Reading a nanobody interface on a bacterial DUF3168 protein

The target is a bacterial DUF3168 domain-containing protein: MLNELRDSITSDLTTAGIKALGYIGEVITPPCALVVPSEPYLKRPDATERIPFRKVKANVDVLLLVPREGGEKAAAALIDDLIEDAYRALNQNHDIKAASRPGVVTVSGSKYVGSVLSIEALAEEP

The starting binder is this nanobody: QVQLQESGGGLVQAGGSLRLSCAASGNTSNLNRVGWYRQAPGKEREFVAAIFVGDITLYADSVKGRFTISRDNAKNTVYLQMNSLKPEDTAVYYCASGNGEYWGQGTQVTVSS

The two are predicted to dock like this:
Amino acid sequence: MLNELRDSITSDLTTAGIKALGYIGEVITPPCALVVPSEPYLKRPDATERIPFRKVKANVDVLLLVPREGGEKAAAALIDDLIEDAYRALNQNHDIKAASRPGVVTVSGSKYVGSVLSIEALAEEP
Amino acid sequence: QVQLQESGGGLVQAGGSLRLSCAASGNTSNLNRVGWYRQAPGKEREFVAAIFVGDITLYADSVKGRFTISRDNAKNTVYLQMNSLKPEDTAVYYCASGNGEYWGQGTQVTVSS
Repeated sequence: MLNELRDSITSDLTTAGIKALGYIGEVITPPCALVVPSEPYLKRPDATERIPFRKVKANVDVLLLVPREGGEKAAAALIDDLIEDAYRALNQNHDIKAASRPGVVTVSGSKYVGSVLSIEALAEEP
Repeated sequence: QVQLQESGGGLVQAGGSLRLSCAASGNTSNLNRVGWYRQAPGKEREFVAAIFVGDITLYADSVKGRFTISRDNAKNTVYLQMNSLKPEDTAVYYCASGNGEYWGQGTQVTVSS
């Protein structure tokens, strides 16, 4: 159920031409997106929310990465383009709560320019 | 459900260092995402740094190279090591889980020139 949700997000990104990784430990070849659990991973809808019967909310982080090489101006343009492309790819099926300002992302000791898209998705109640 | 408590703030001179702690308690340990935010008087709250699953970290440009986020899972605590502090870093610092699901009370950091 939850890994199928992350696979769905990964598939939406891949269909849009964005390399997406569904787990940590894969080789990182920017530009790419890392799709990981967020916090809280599962959340019961608020009593006031109008959510389909027996659905819950899941929170997923999409970490967008571009290379740092080529200088700050080039990386800034690349990350802005990637944010917009990922936003369009995911906004069709998912609730994008926020996109962070670009910053330095470190994965396993390697540094990139990146941003996080904070995704809220509906999932079947377990 | 999750409670967050910041500590380690105080008054420090420019060029100095502080380490903030965010202790998590309640029904969970090893939170998938904890972030630090700050708010100076009269300004909007701004993102500082976050630590994600797999100890992936993200830093705002304004603090990169000066601040380090880390965690100690045995203590269920996330740290923000702040070095080379500037007066512009003066703010109330908050830790938050996820994209702002739960927030701590905040801790004041004051950097004098």

Nothing here is measured in a laboratory: the structures are predicted, and each effect is judged from a model's assessment of the interface. Numbering runs sequentially along each chain, without an antibody scheme.

How does the nanobody sit? In its CDR2, Phe52, Val53, Ile56 and Leu58 cover a largely nonpolar surface that includes target Ile24, Pro37, Leu63, Val105, Val107 and Val116. Binder Thr57 and Tyr59 pair backbone to backbone with target Thr106 and Val104. CDR1 meets the target's Pro37 to Glu39 stretch, and its Arg33 forms a salt bridge with target Asp61. Further salt bridges join CDR3 Glu101 to target Lys43, and framework Lys64 to target Glu72. This design is the first parent. Each mutant is compared with the current parent and replaces it only by improving on it.

What does Phe52→Gln do? The result is a large predicted loss. In the parent, the ring lies against target Asp61, Leu63 and Val116, whereas the mutant cannot be placed with confidence. A flexible, polar amide is probably a poor cover for leucine and valine.

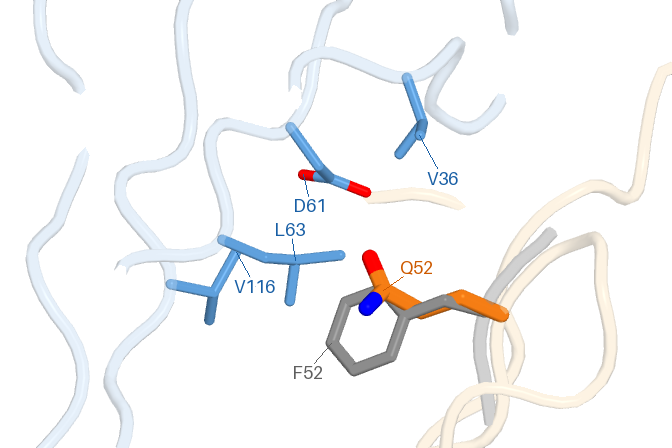
Phe52→Gln overlaid on the parent's pose near target Asp61, Leu63 and Val116, with the old side chain gray, the new one orange and target residues blue. Throughout, dashed lines are the polar contacts of just the one model drawn; a bond that most other predictions lack is treated as absent in the text.

How about Leu31→Ala/Asn32→Ile in CDR1? Predicted affinity is far lower, and the binding mode becomes uncertain. Leu31 rests on target Glu39, while Asn32 touches Pro37 and Ser38 and hydrogen-bonds to the Ser38 backbone. Alanine shortens the reach and isoleucine has no polar group, so either could be responsible.

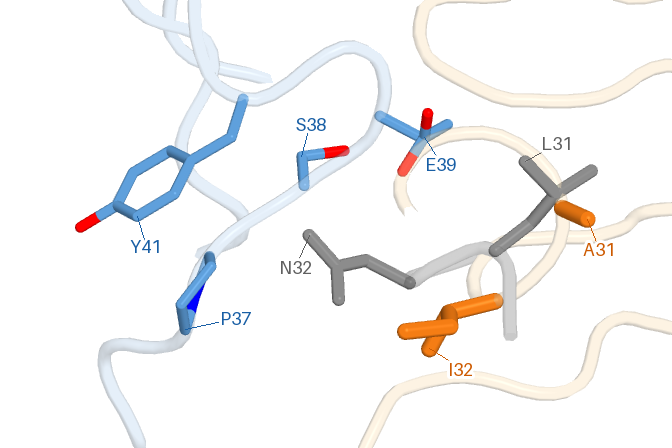
Leu31→Ala/Asn32→Ile overlaid on the parent's pose beside target Pro37, Ser38 and Glu39.

What happens with Leu58→Ile? It is expected to reduce affinity sharply. Leucine fits against target Gly103 and Val105, but its isomer yields no reliable complex. Isoleucine branches closer to the backbone, which suggests that shape matters here beyond hydrophobicity.

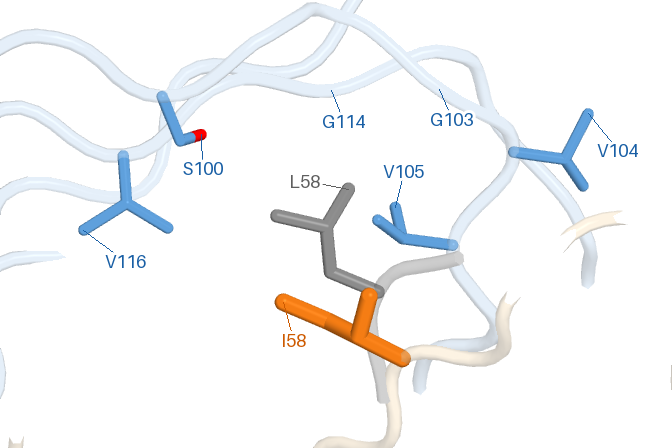
Leu58→Ile near target Gly103, Val104 and Val105.

And Leu31→Ile/Leu58→Lys? This brings a large predicted loss, with no trustworthy pose. Lysine would put a charge where leucine meets target Gly103 and Val105. That seems a likely cause, but the branching also changes beside target Glu39, and the effects cannot be separated.

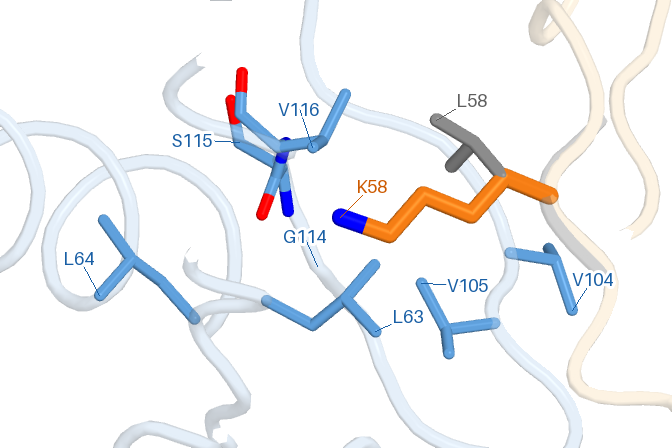
Leu58→Lys overlaid on the parent's pose near target Leu63, Val105 and Val116.

Where does Phe52→Trp/Gly98→Lys take us? Predicted affinity falls steeply, and the model cannot settle the binder in place. Tryptophan may be too bulky for phenylalanine's seat on target Leu63 and Val116. Equally, lysine may disturb CDR3, where glycine only grazes target Glu39.

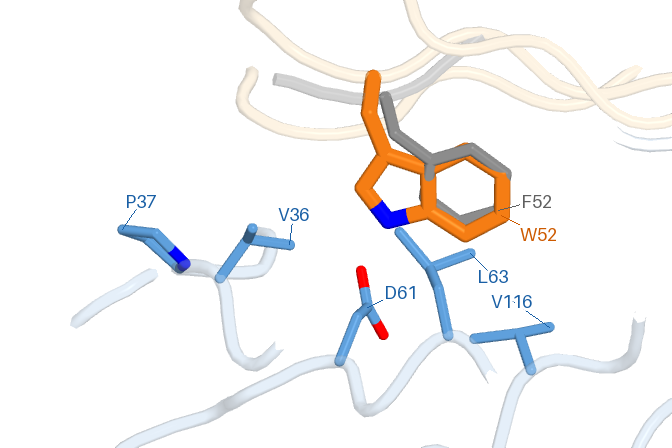
Phe52→Trp overlaid on the parent's pose among target Asp61, Leu63 and Val116.

What does Asn32→Leu do alone? It gives a large predicted loss and leaves the pose in doubt. Leucine is close to asparagine in size but cannot make its side-chain hydrogen bond to the backbone of target Ser38. The amide itself therefore appears to matter.

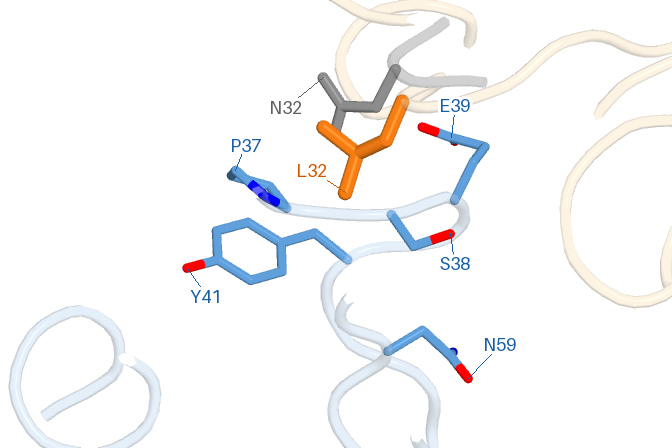
Asn32→Leu overlaid on the parent's pose beside target Pro37, Ser38 and Glu39.

How does Gly54→Trp/Ser97→Arg fare? This is a predicted gain, and the mutant becomes the parent. Glycine hardly reaches target Ile24, whereas tryptophan lies against both Ile24 and Val36. Arginine turns a faint contact with target Glu39 into a salt bridge. Meanwhile, binder Val53 leaves Ile24, and Glu101 packs less on target Pro40 and Lys43. Both mutations make chemical sense, and this mutant alone cannot divide the credit.

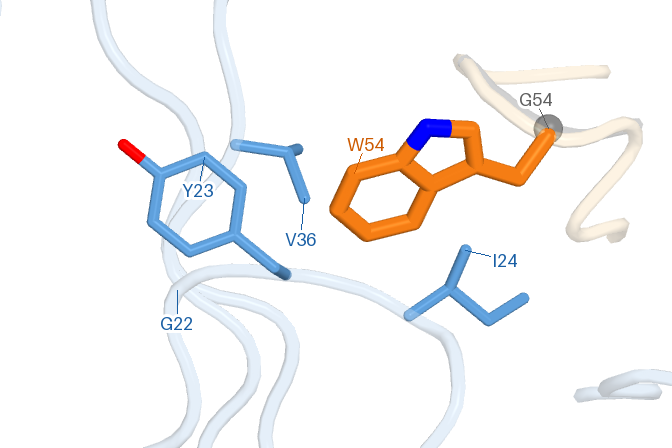
Gly54→Trp beside target Tyr23, Ile24 and Val36.

On this parent, what follows from Asn32→Ser/Arg97→Ser? Predicted affinity is much lower, with no dependable pose. Serine is polar but may be too short to match Asn32 against target Pro37, Ser38 and Glu39. The charge that pairs with Glu39 is removed too, so the cause stays open here.

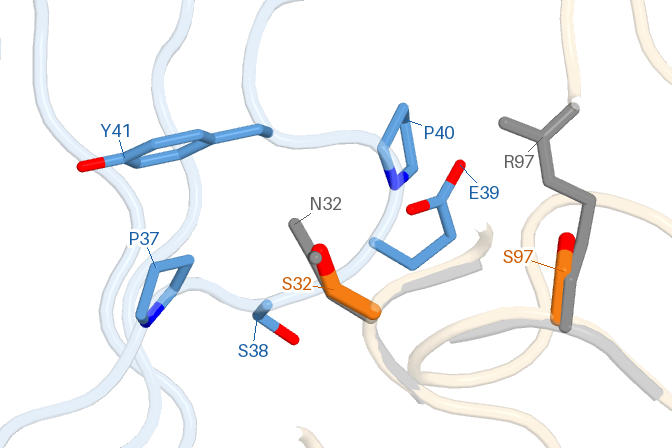
Asn32→Ser/Arg97→Ser near target Ser38, Glu39 and Pro40.

What about Thr57→Phe/Arg97→Trp? The pair is expected to reduce affinity greatly, and the complex is no longer confidently modelled. Thr57 bonds to target Thr106 through its backbone, which phenylalanine could in principle also do. Tryptophan puts rigid, uncharged bulk beside target Glu39. Either ring might be hard to accommodate.

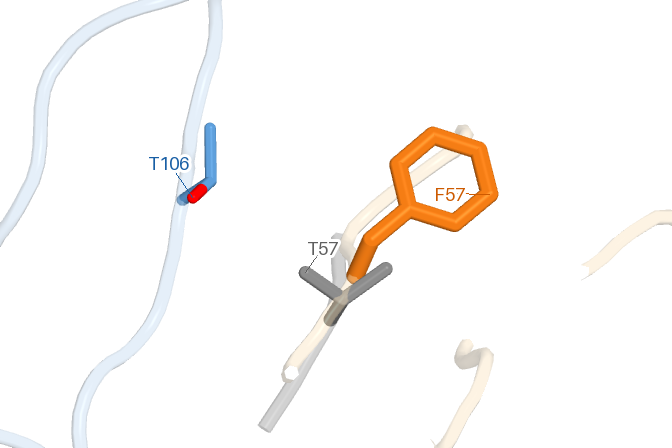
Thr57→Phe next to target Thr106.

How does Arg97→Lys compare? It comes out as a predicted loss. Lysine keeps both the packing and the salt bridge with target Glu39. Elsewhere, binder Leu31 slips off Glu39 and Glu101 regains target Pro40. These shifts offer no clear explanation, but a salt bridge evidently does not guarantee the same result.

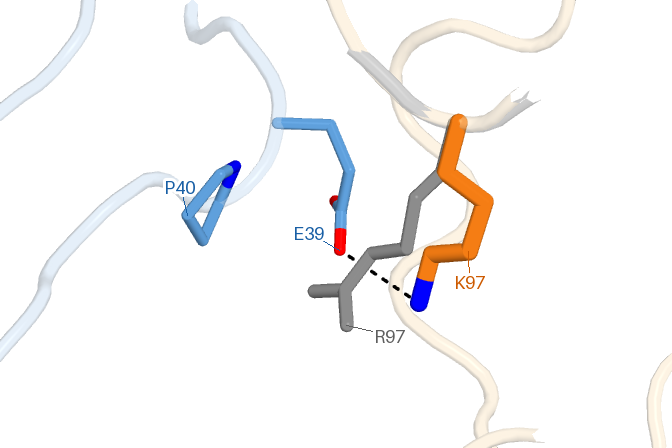
Arg97→Lys near target Glu39 and Pro40.

What is the effect of Tyr59→Gln? Predicted affinity is higher, so this mutant is the new parent. Both residues make the same backbone hydrogen bond with target Val104, so the ring seems dispensable. Binder Glu101 returns to target Pro40, but it also does so in the Lys97 mutant. The contacts do not account for the gain.

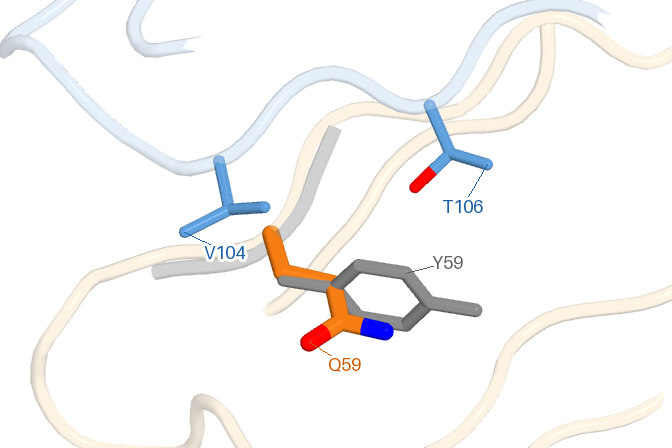
Tyr59→Gln beside target Val104 and Thr106.

Now what does Arg97→Ser do by itself? Predicted affinity is essentially unchanged, and the parent keeps arginine. The salt bridge with target Glu39 disappears, while binder Glu101 packs against target Lys43 again. With Gln59 present, at least, that bridge adds little. By inference, Trp54 is the likelier source of the earlier paired gain, and Asn32→Ser the likelier cause of the double-serine loss.

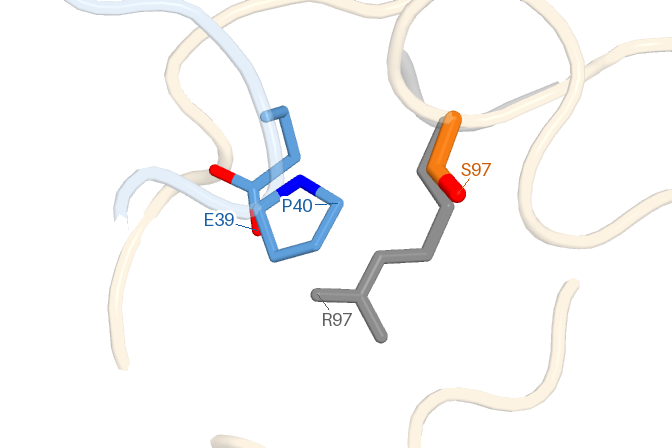
Arg97→Ser near target Glu39 and Pro40.

What comes of Gly98→Tyr? It is expected to reduce affinity. Glycine's faint touch on target Glu39 gives way to equally faint ones on Ser100 and Val116. Binder Arg33 picks up target Ser38 and Glu39, and Trp54 reaches Pro37. However, Leu31 loses Glu39, and Asn32 loses both Pro37 and its hydrogen bond to Ser38. The ring seems to rearrange CDR1's grip while adding little itself.

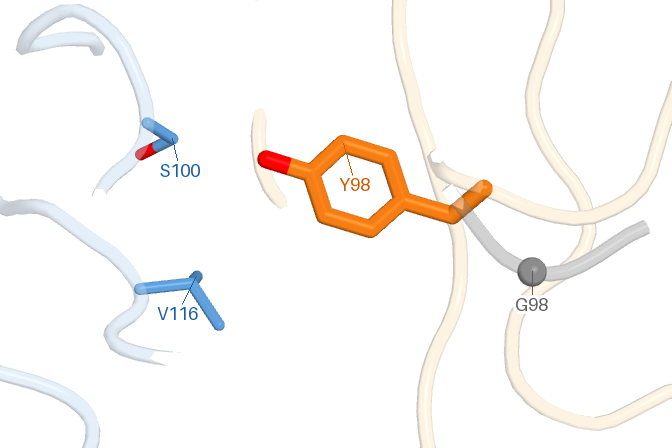
Gly98→Tyr near target Ser100 and Val116, with the parent overlaid on the mutant's pose.

And Leu31→Tyr/Thr57→Tyr? Here we see a predicted loss. Tyr31 still rests on target Glu39, and Tyr57 keeps the backbone bond to target Thr106 while adding packing there. Binder Arg33 no longer packs on target Asp61, which may contribute, though neither mutation can be singled out. Extra contact need not mean a better fit.

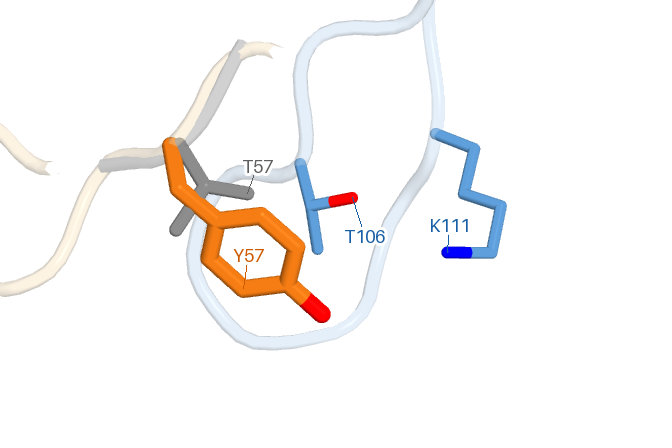
Thr57→Tyr near target Thr106 and Lys111.

How does Thr57→Ile/Leu58→Pro turn out? Predicted affinity is far lower. Ile57 preserves the backbone bond to target Thr106, but Pro58 only brushes Val104 and Val105, giving up leucine's fit on Gly103 and Val105. Binder Arg33 loses its hydrogen bond to target Ser118, although Ile56 gains target Leu34 and Tyr102 gains Pro40. Proline, which suits extended strands poorly, is the likelier cause, though it is not tested alone.

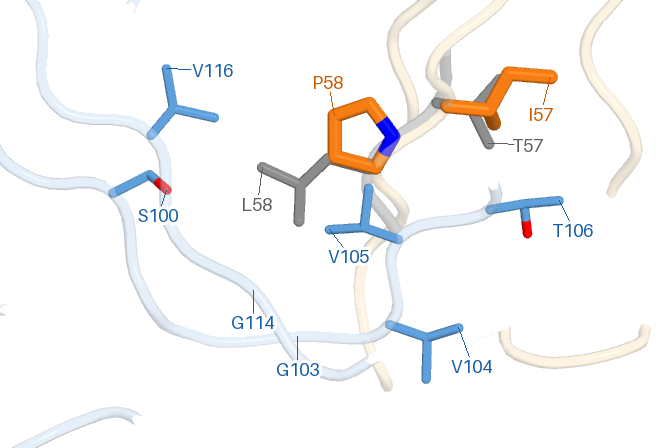
Thr57→Ile/Leu58→Pro along target Gly103, Val104, Val105 and Thr106.

What does Gly98→Ser/Glu101→Asp do in CDR3? The outcome is a predicted loss. Ser98 only skims target Glu39 and Pro40. Glu101 lies on Pro40 and pairs with target Lys43, whereas Asp101 holds no lasting contact, and binder Arg33 also loses its packing on target Asp61. Aspartate probably lacks the reach, although serine may share the responsibility.

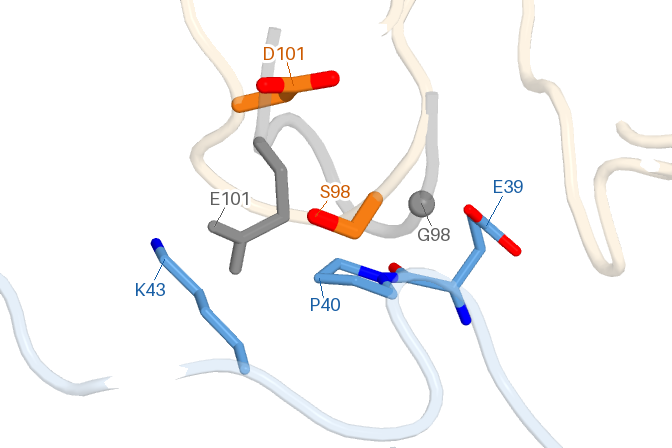
Gly98→Ser/Glu101→Asp near target Glu39, Pro40 and Lys43.

The best design overall carries Gly54→Trp/Tyr59→Gln/Ser97→Arg. Its interface is confidently modelled, and its predicted affinity is far higher than the starting design's.

Its sequence is: QVQLQESGGGLVQAGGSLRLSCAASGNTSNLNRVGWYRQAPGKEREFVAAIFVWDITLQADSVKGRFTISRDNAKNTVYLQMNSLKPEDTAVYYCARGNGEYWGQGTQVTVSS

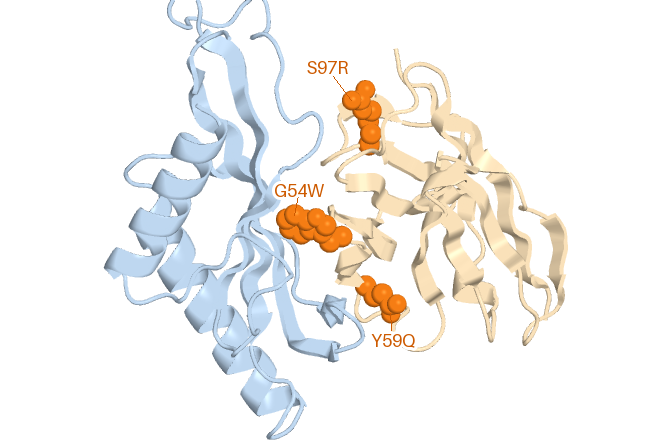
The whole final complex, with the target pale blue, the binder pale orange and the side chains that differ from the start shown as orange spheres.

So what does this target want? The predictions favor a well-fitted hydrophobic CDR2: Phe52 on target Leu63 and Val116, leucine specifically at 58 against Gly103 and Val105, and probably a large aromatic at 54 over Tyr23, Ile24 and Val36. Binder positions 57 and 59 supply backbone pairing with target Thr106 and Val104, with glutamine preferred to tyrosine at 59.

On the polar side, they favor the Asn32 amide at target Ser38 and, less certainly, Glu101 reaching target Lys43. Binder Arg33 and Lys64 keep their salt bridges with target Asp61 and Glu72, but are never mutated. At binder position 97, arginine and serine both serve, while lysine does less well. The predictions argue against glutamine at 52, replacing Asn32 or Leu58, and adding bulk at Gly98.